# Designing a minibinder against a DUF3263 protein

The target was a DUF3263 domain-containing protein from Actinomycetes.

Target sequence: MTPIDSLEAQNSAGVLSERDRNILDFECAWWQQPGGKEEAIRQTFGLSPARYFQLLNELIDRRVALEYDPLLVKRLLRLREERRQARQRRMSTAAPAEESPNA

Starting binder: SLEGLSEEERAEVLYNITESTIKEFAKKGLISEKKKKEHLAVLNNLDPPKDYMSHYKSVKKAAAAN

In silico complex, binder last:
Amino acid sequence: MTPIDSLEAQNSAGVLSERDRNILDFECAWWQQPGGKEEAIRQTFGLSPARYFQLLNELIDRRVALEYDPLLVKRLLRLREERRQARQRRMSTAAPAEESPNA
Amino acid sequence: SLEGLSEEERAEVLYNITESTIKEFAKKGLISEKKKKEHLAVLNNLDPPKDYMSHYKSVKKAAAAN
Repeated sequence: MTPIDSLEAQNSAGVLSERDRNILDFECAWWQQPGGKEEAIRQTFGLSPARYFQLLNELIDRRVALEYDPLLVKRLLRLREERRQARQRRMSTAAPAEESPNA
Repeated sequence: SLEGLSEEERAEVLYNITESTIKEFAKKGLISEKKKKEHLAVLNNLDPPKDYMSHYKSVKKAAAAN
């Protein structure tokens, strides 16, 4: 890692923006709203859901997010990994002789 | 029907139906390739099974508006 890249990462990692804090707070509270998560994202942030998830995934990898709300960030990281594992199992094609997860 | 399935089985069926629908709509030109990628990215960030059903409906609504 170059010194410039390290400095930029440290500066970004040192402060949560107002939007970053609002994203983390929303992840704790969105389920209380009527309707689905996608609509809640649009109403709260004015973002497409695709853009929101891009921002969220970048955010939860940052140290400052973990420091802000460690239980939330640990849960989000675990859920992300579980979704990746499930997707990987669905994409396993070359050796379908493994025990079926849907049996 | 989905009503006779375990929660895990329902999630798998809903994921597969939603993913297939997104790909089929793109193949038929009902949604753009950009929209296809966006819908798939959202699907892969949602939690089953409640959010999958909502996303499936949203994808169908977007395609019908064409």

The structures and outcomes below are a model's predictions, plausible but never measured.

## The second helix and its surroundings

The first design mutated the starting binder, the initial baseline, with N44F. Asn44, in the second helix, had lain against target Arg87 and made a backbone hydrogen bond to target Arg83. The modelled interaction got weaker. No reliable pose emerged, perhaps because a bulky ring fitted poorly beside these arginines.

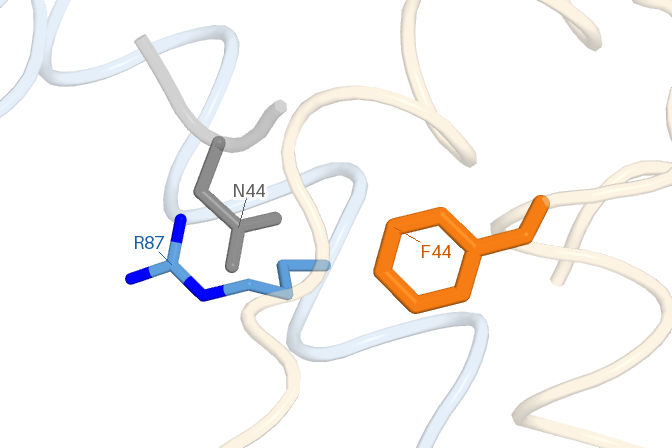
N44F on the baseline pose near Arg87, with the old side chain gray, the new one orange and target residues blue. Throughout, dashed lines are the polar contacts of just the one model drawn; a bond that most other predictions lack is treated as absent in the text.

D51N and S58Q altered the binder's third helix, where Asp51 had grazed target Trp30 and Ser58 target Glu38. Predicted affinity was essentially unchanged, and the baseline stayed. Both light contacts persisted, with Asn51 also brushing target Lys37, so these polar swaps probably disturbed little.

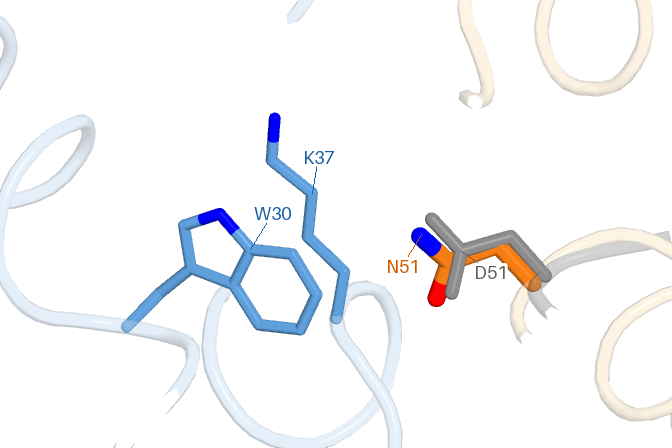
D51N beside target Trp30 and Lys37.

Next came E38A with D47E. The binder's Glu38 had rested on target Ala50, and Asp47, in the following loop, had formed a salt bridge with target Arg83. Computed binding went down sharply, with no convincing placement. Lost packing or a longer acid misaligning the bridge could each have contributed.

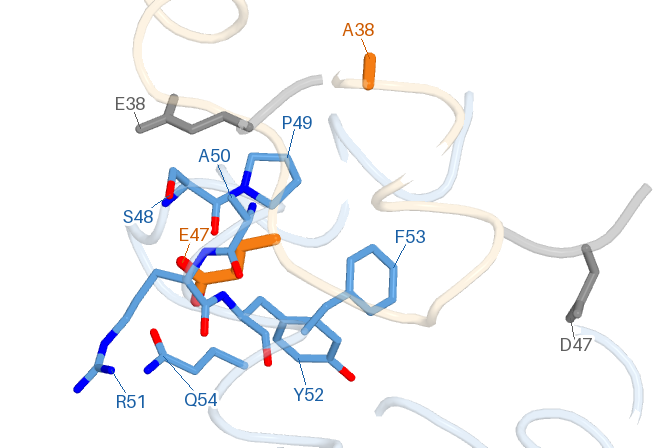
D47E and E38A on the baseline pose, with target residues Ser48 to Gln54.

## The charged contacts and the third helix

E12K and H55E reached both ends of the interface. Glu12, in the first helix, had paired with target Arg90, while His55, in the third, had packed against and hydrogen-bonded to target Glu38. This design was predicted to bind far more weakly. Its pose was uncertain, but both mutations plausibly set like charges against each other.

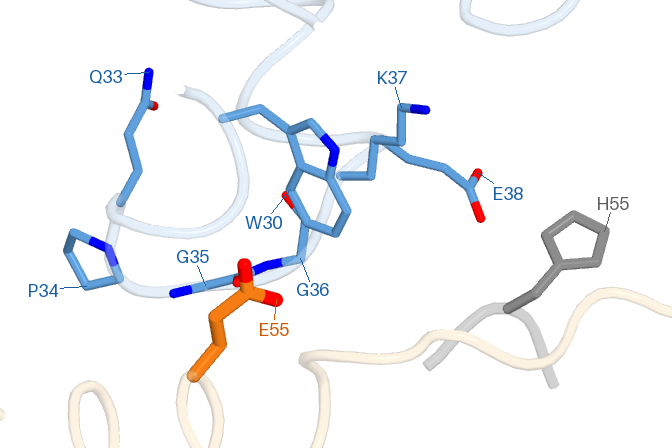
H55E on the baseline pose, near target Trp30, Lys37 and Glu38.

E38D shortened the binder side chain lying on target Ala50, and N45Y replaced an asparagine that had contacted target Phe53 and hydrogen-bonded to target Asn57. Predicted affinity decreased greatly, and the complex could not be modelled reliably. Tyrosine may have been too large for that site, though the shortened acid was not ruled out.

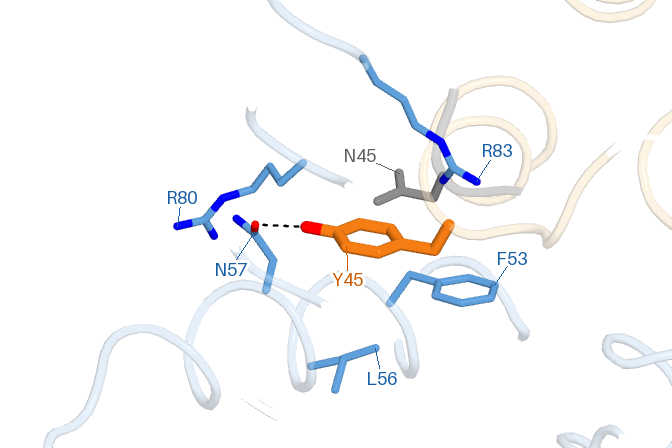
N45Y among target Phe53, Asn57 and Arg83.

H55D, tested alone, replaced the histidine bonded to target Glu38. The modelled interaction weakened. No dependable pose remained, and I suspect that aspartate both lost the hydrogen bond and repelled the glutamate.

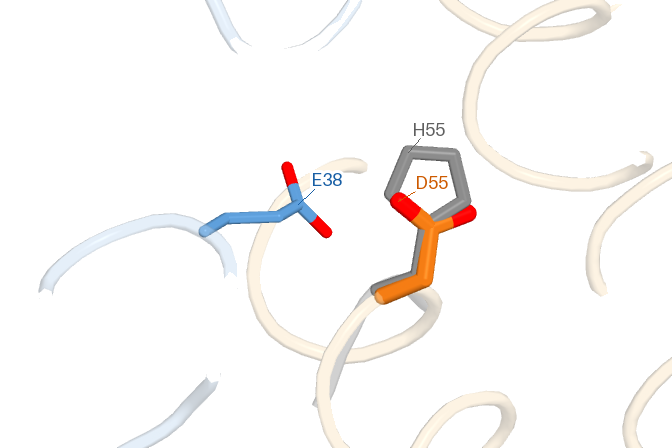
H55D on the baseline pose, beside target Glu38.

One residue earlier, S54L changed a serine that had only skimmed Gly36 in a target loop. Computed binding went up substantially, and this became the baseline. Leu54 still just skimmed Gly36, but the binder's Asp51 gained a hydrogen bond to the backbone of target Lys37. Leucine favors helices and may have steadied this one, positioning Asp51.

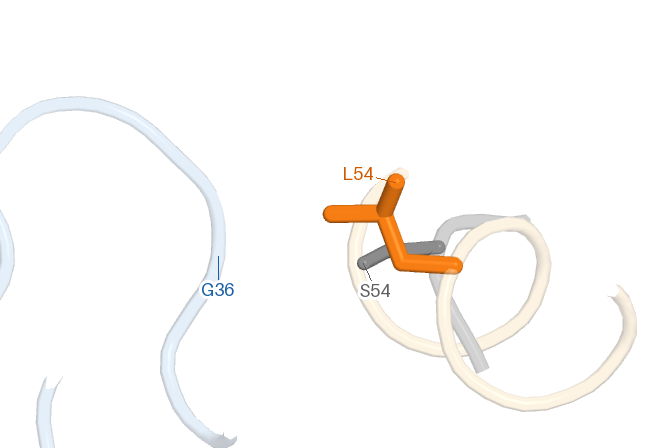
S54L beside target Gly36.

On that background, D51Q changed this aspartate, and L46V shortened a loop leucine that now lay against target Glu38 and Phe53. The design was markedly inferior by the score. Without a trustworthy pose, I could not separate a loss of leucine packing from disruption of the backbone bond.

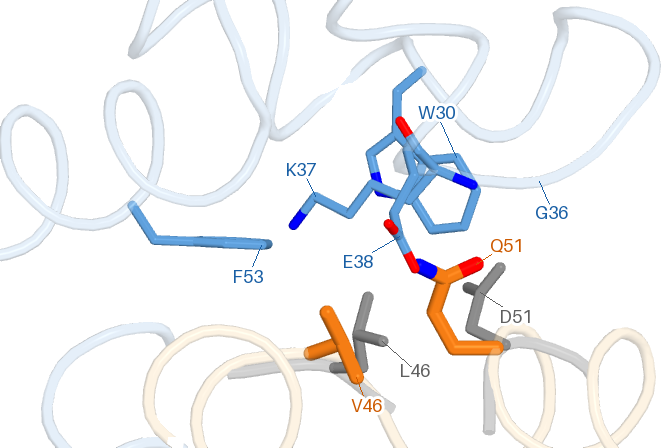
L46V and D51Q on the baseline pose, with target Lys37, Glu38 and Phe53.

E12M and H55K revisited the partners of target Arg90 and Glu38, respectively. Predicted affinity fell steeply, and the binder found no clear placement. Methionine could not form the salt bridge. Lysine might have suited the glutamate by charge, but it either failed to compensate or lacked the histidine's fit.

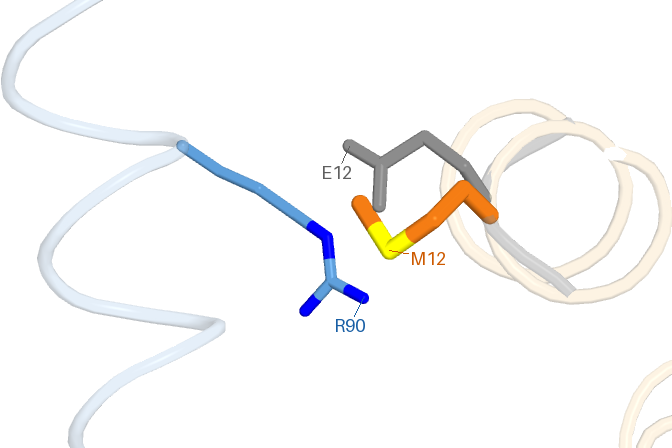
E12M on the baseline pose, next to target Arg90.

## The Phe53 patch and the binder's loop

N45Y returned alongside L46I, changing two binder residues that had packed on target Phe53 while also reaching target Asn57 and Glu38, respectively. The modelled interaction became much weaker, with no credible pose. Both designs containing Tyr45 had now fared badly, although isoleucine's branching near the backbone could also have distorted the loop.

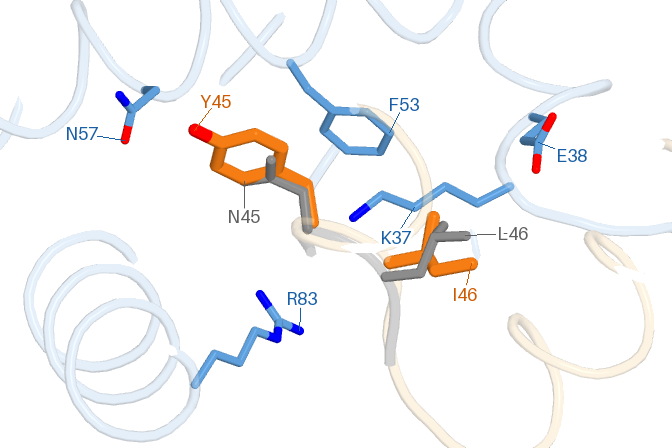
N45Y and L46I around target Glu38, Phe53 and Asn57.

T21A and A41I changed residues in the first and second helices, neither of which had touched the target consistently. The design was predicted to bind more tightly and took over as the baseline. Ala21 still made no steady contact, whereas Ile41 reached target Gln54. Added nonpolar packing was a plausible cause, though alanine might also have stabilized its helix.

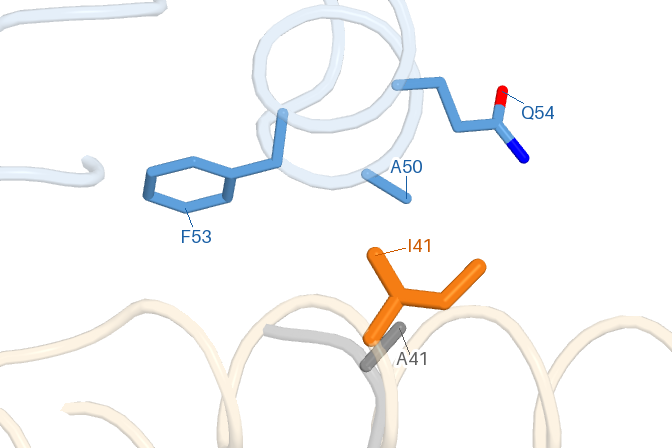
A41I with target Ala50, Phe53 and Gln54.

K27I altered a first-helix lysine with no lasting target contact, and L46G removed the side chain resting on target Glu38 and Phe53. Computed binding dropped heavily. The binder shifted, leaving Gly46 grazing target Arg90 and Ile27 still without a partner. Binder Tyr15 moved from target Arg90 to Arg83, while binder Val42 and Asn44 lost their packing on target Glu38 and Arg87, respectively. The leucine had probably helped hold the binder in register.

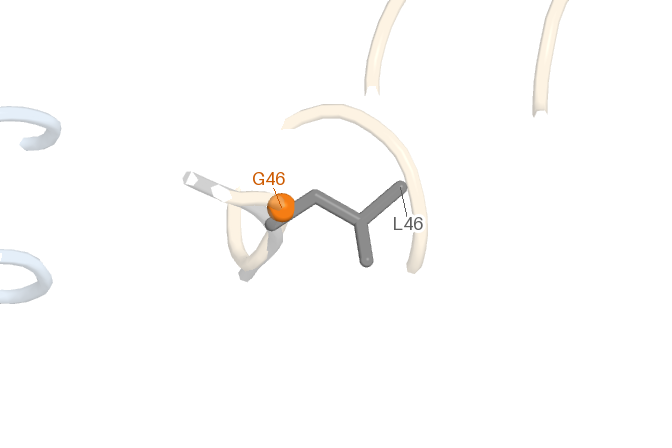
L46G, with the baseline laid onto the variant's pose and no target residue near enough to draw.

R10K in the first helix and P48D in the loop replaced two more residues without steady target contacts. Predicted affinity increased greatly, and both mutations entered the baseline. Lys10 made no regular contact, Asp48 merely brushed target Trp30, and binder Leu46 lost its packing on target Glu38. These contacts did not explain the gain, though replacing proline may have relaxed the loop.

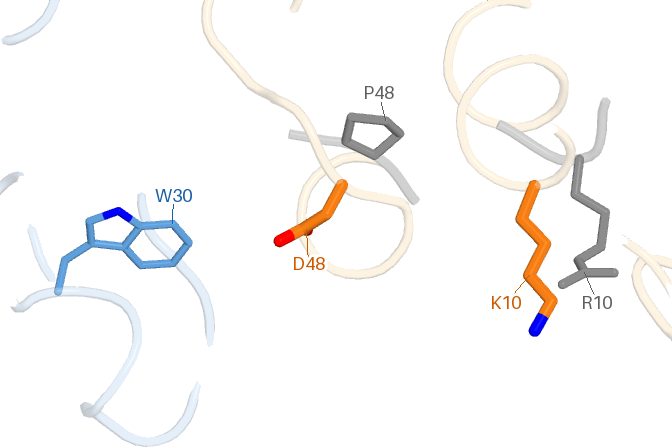
P48D and R10K, with target Trp30.

## The target's arginine-rich helix

Y15Q replaced the binder ring lying on target Arg90, and E38L the binder glutamate lying on target Ala50. The design was predicted to bind more weakly. Leu38 kept its contact, but Gln15 hardly reached Arg90. Binder Asn16 gained a hydrogen bond to that arginine, which perhaps could not make up for the lost aromatic packing.

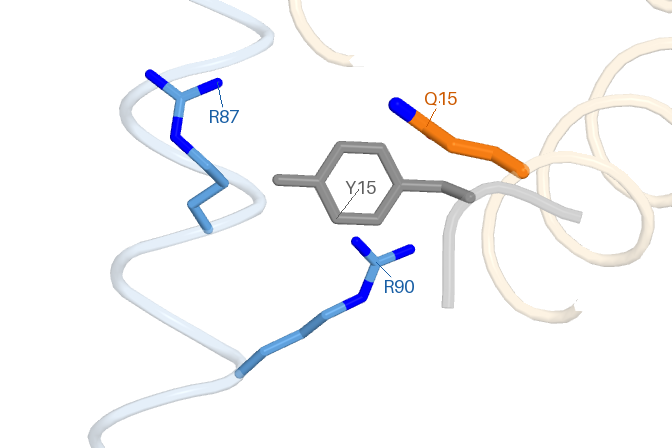
Y15Q near target Arg87 and Arg90.

Y15F changed the same Arg90 partner, while L54I replaced the leucine brushing target Gly35 and Gly36. Computed binding went down. Phe15 still lay on Arg90, Ile54 grazed only Gly36, and binder Asn44 regained its backbone bond to target Arg83. The contacts offered little explanation, but the missing hydroxyl or isoleucine's lower helix preference may have mattered.

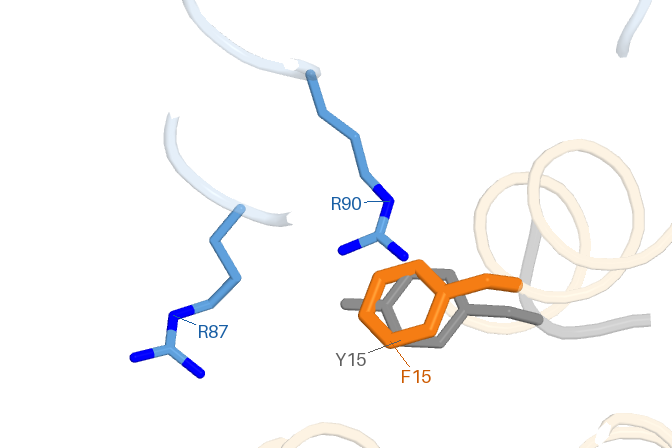
Y15F near target Arg87 and Arg90.

N44Y and D48E enlarged binder residues that had packed on target Arg87 and skimmed target Trp30, respectively. Predicted affinity decreased sharply. Tyr44 stayed on Arg87, but the pose shifted, Glu48 made no steady contact, and the bridge from binder Glu12 to target Arg90 broke. As with phenylalanine, a ring at position 44 may have crowded the interface.

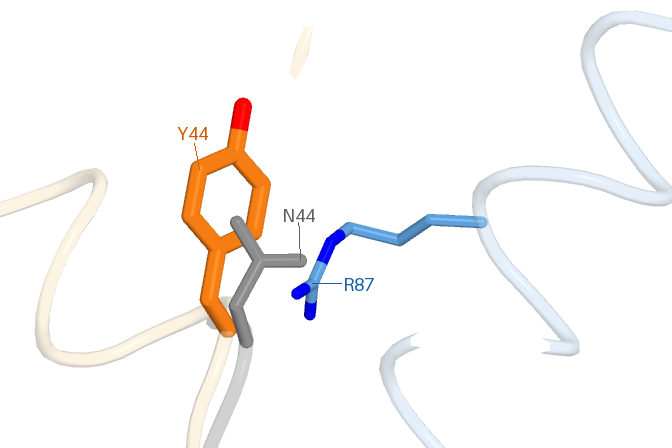
N44Y beside target Arg87.

N44Y was also paired with D51N, changing the contact with target Arg87 and the hydrogen bond to the target's Lys37 backbone. The modelled interaction was far weaker, and the pose unresolved. Tyrosine was again suspect, but D51N, tolerated earlier, might have become costly once Asp51 had formed its bond.

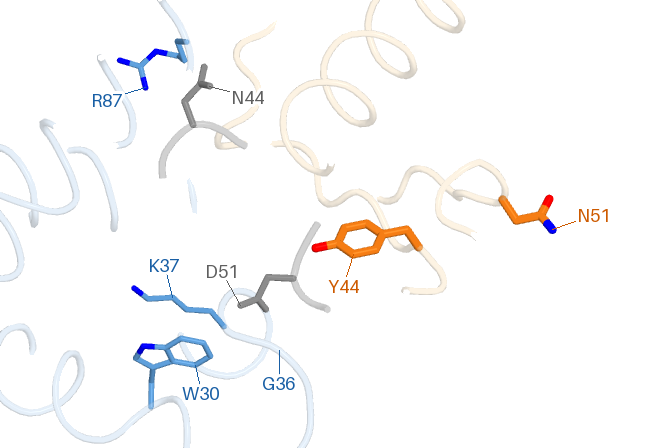
D51N and N44Y on the baseline pose, with target Trp30, Lys37 and Arg87.

## What this target wants from a binder

The best design carried R10K, T21A, A41I, P48D and S54L. It had a confidently modelled interface and was predicted to bind far more tightly than the starting binder.

Final binder: SLEGLSEEEKAEVLYNITESAIKEFAKKGLISEKKKKEHLIVLNNLDDPKDYMLHYKSVKKAAAAN

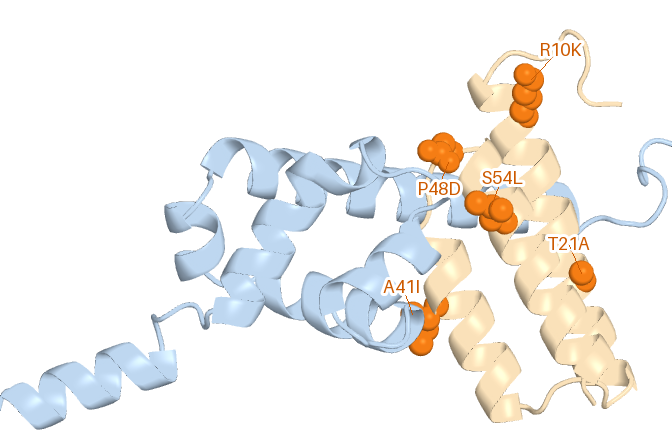
The final complex, with the target pale blue, the binder pale orange and mutated side chains as orange spheres.

The predictions favored a nonpolar center. Binder Val42 covered target Glu38, Pro49, Ala50 and Phe53, while binder Leu46 and Asn45 shared Phe53, with Asn45 also bonding to target Asn57. Binder Glu38 and Ile41 finished against target Ala50.

Along the target's arginines, the models favored binder acids at positions 12 and 47, pairing with Arg90 and Arg83, plus tyrosine at 15 on Arg90 and a compact asparagine at 44 on Arg87. On the other side, binder His55 hydrogen-bonded to target Glu38, and binder Lys50 and Asp51 to the backbones of target Gly35 and Lys37. Leucine at binder position 54 gave the only gain traceable to a single mutation, and the designs with the highest predicted affinity kept aspartate at 48.

The predictions argued against rings at binder positions 44 and 45, acids at 55, removing the charge at 12, and replacing Leu46, though most of that evidence came from paired mutations. Every predicted gain came from changing residues that had touched the target lightly or not at all, while leaving the established contact residues in place.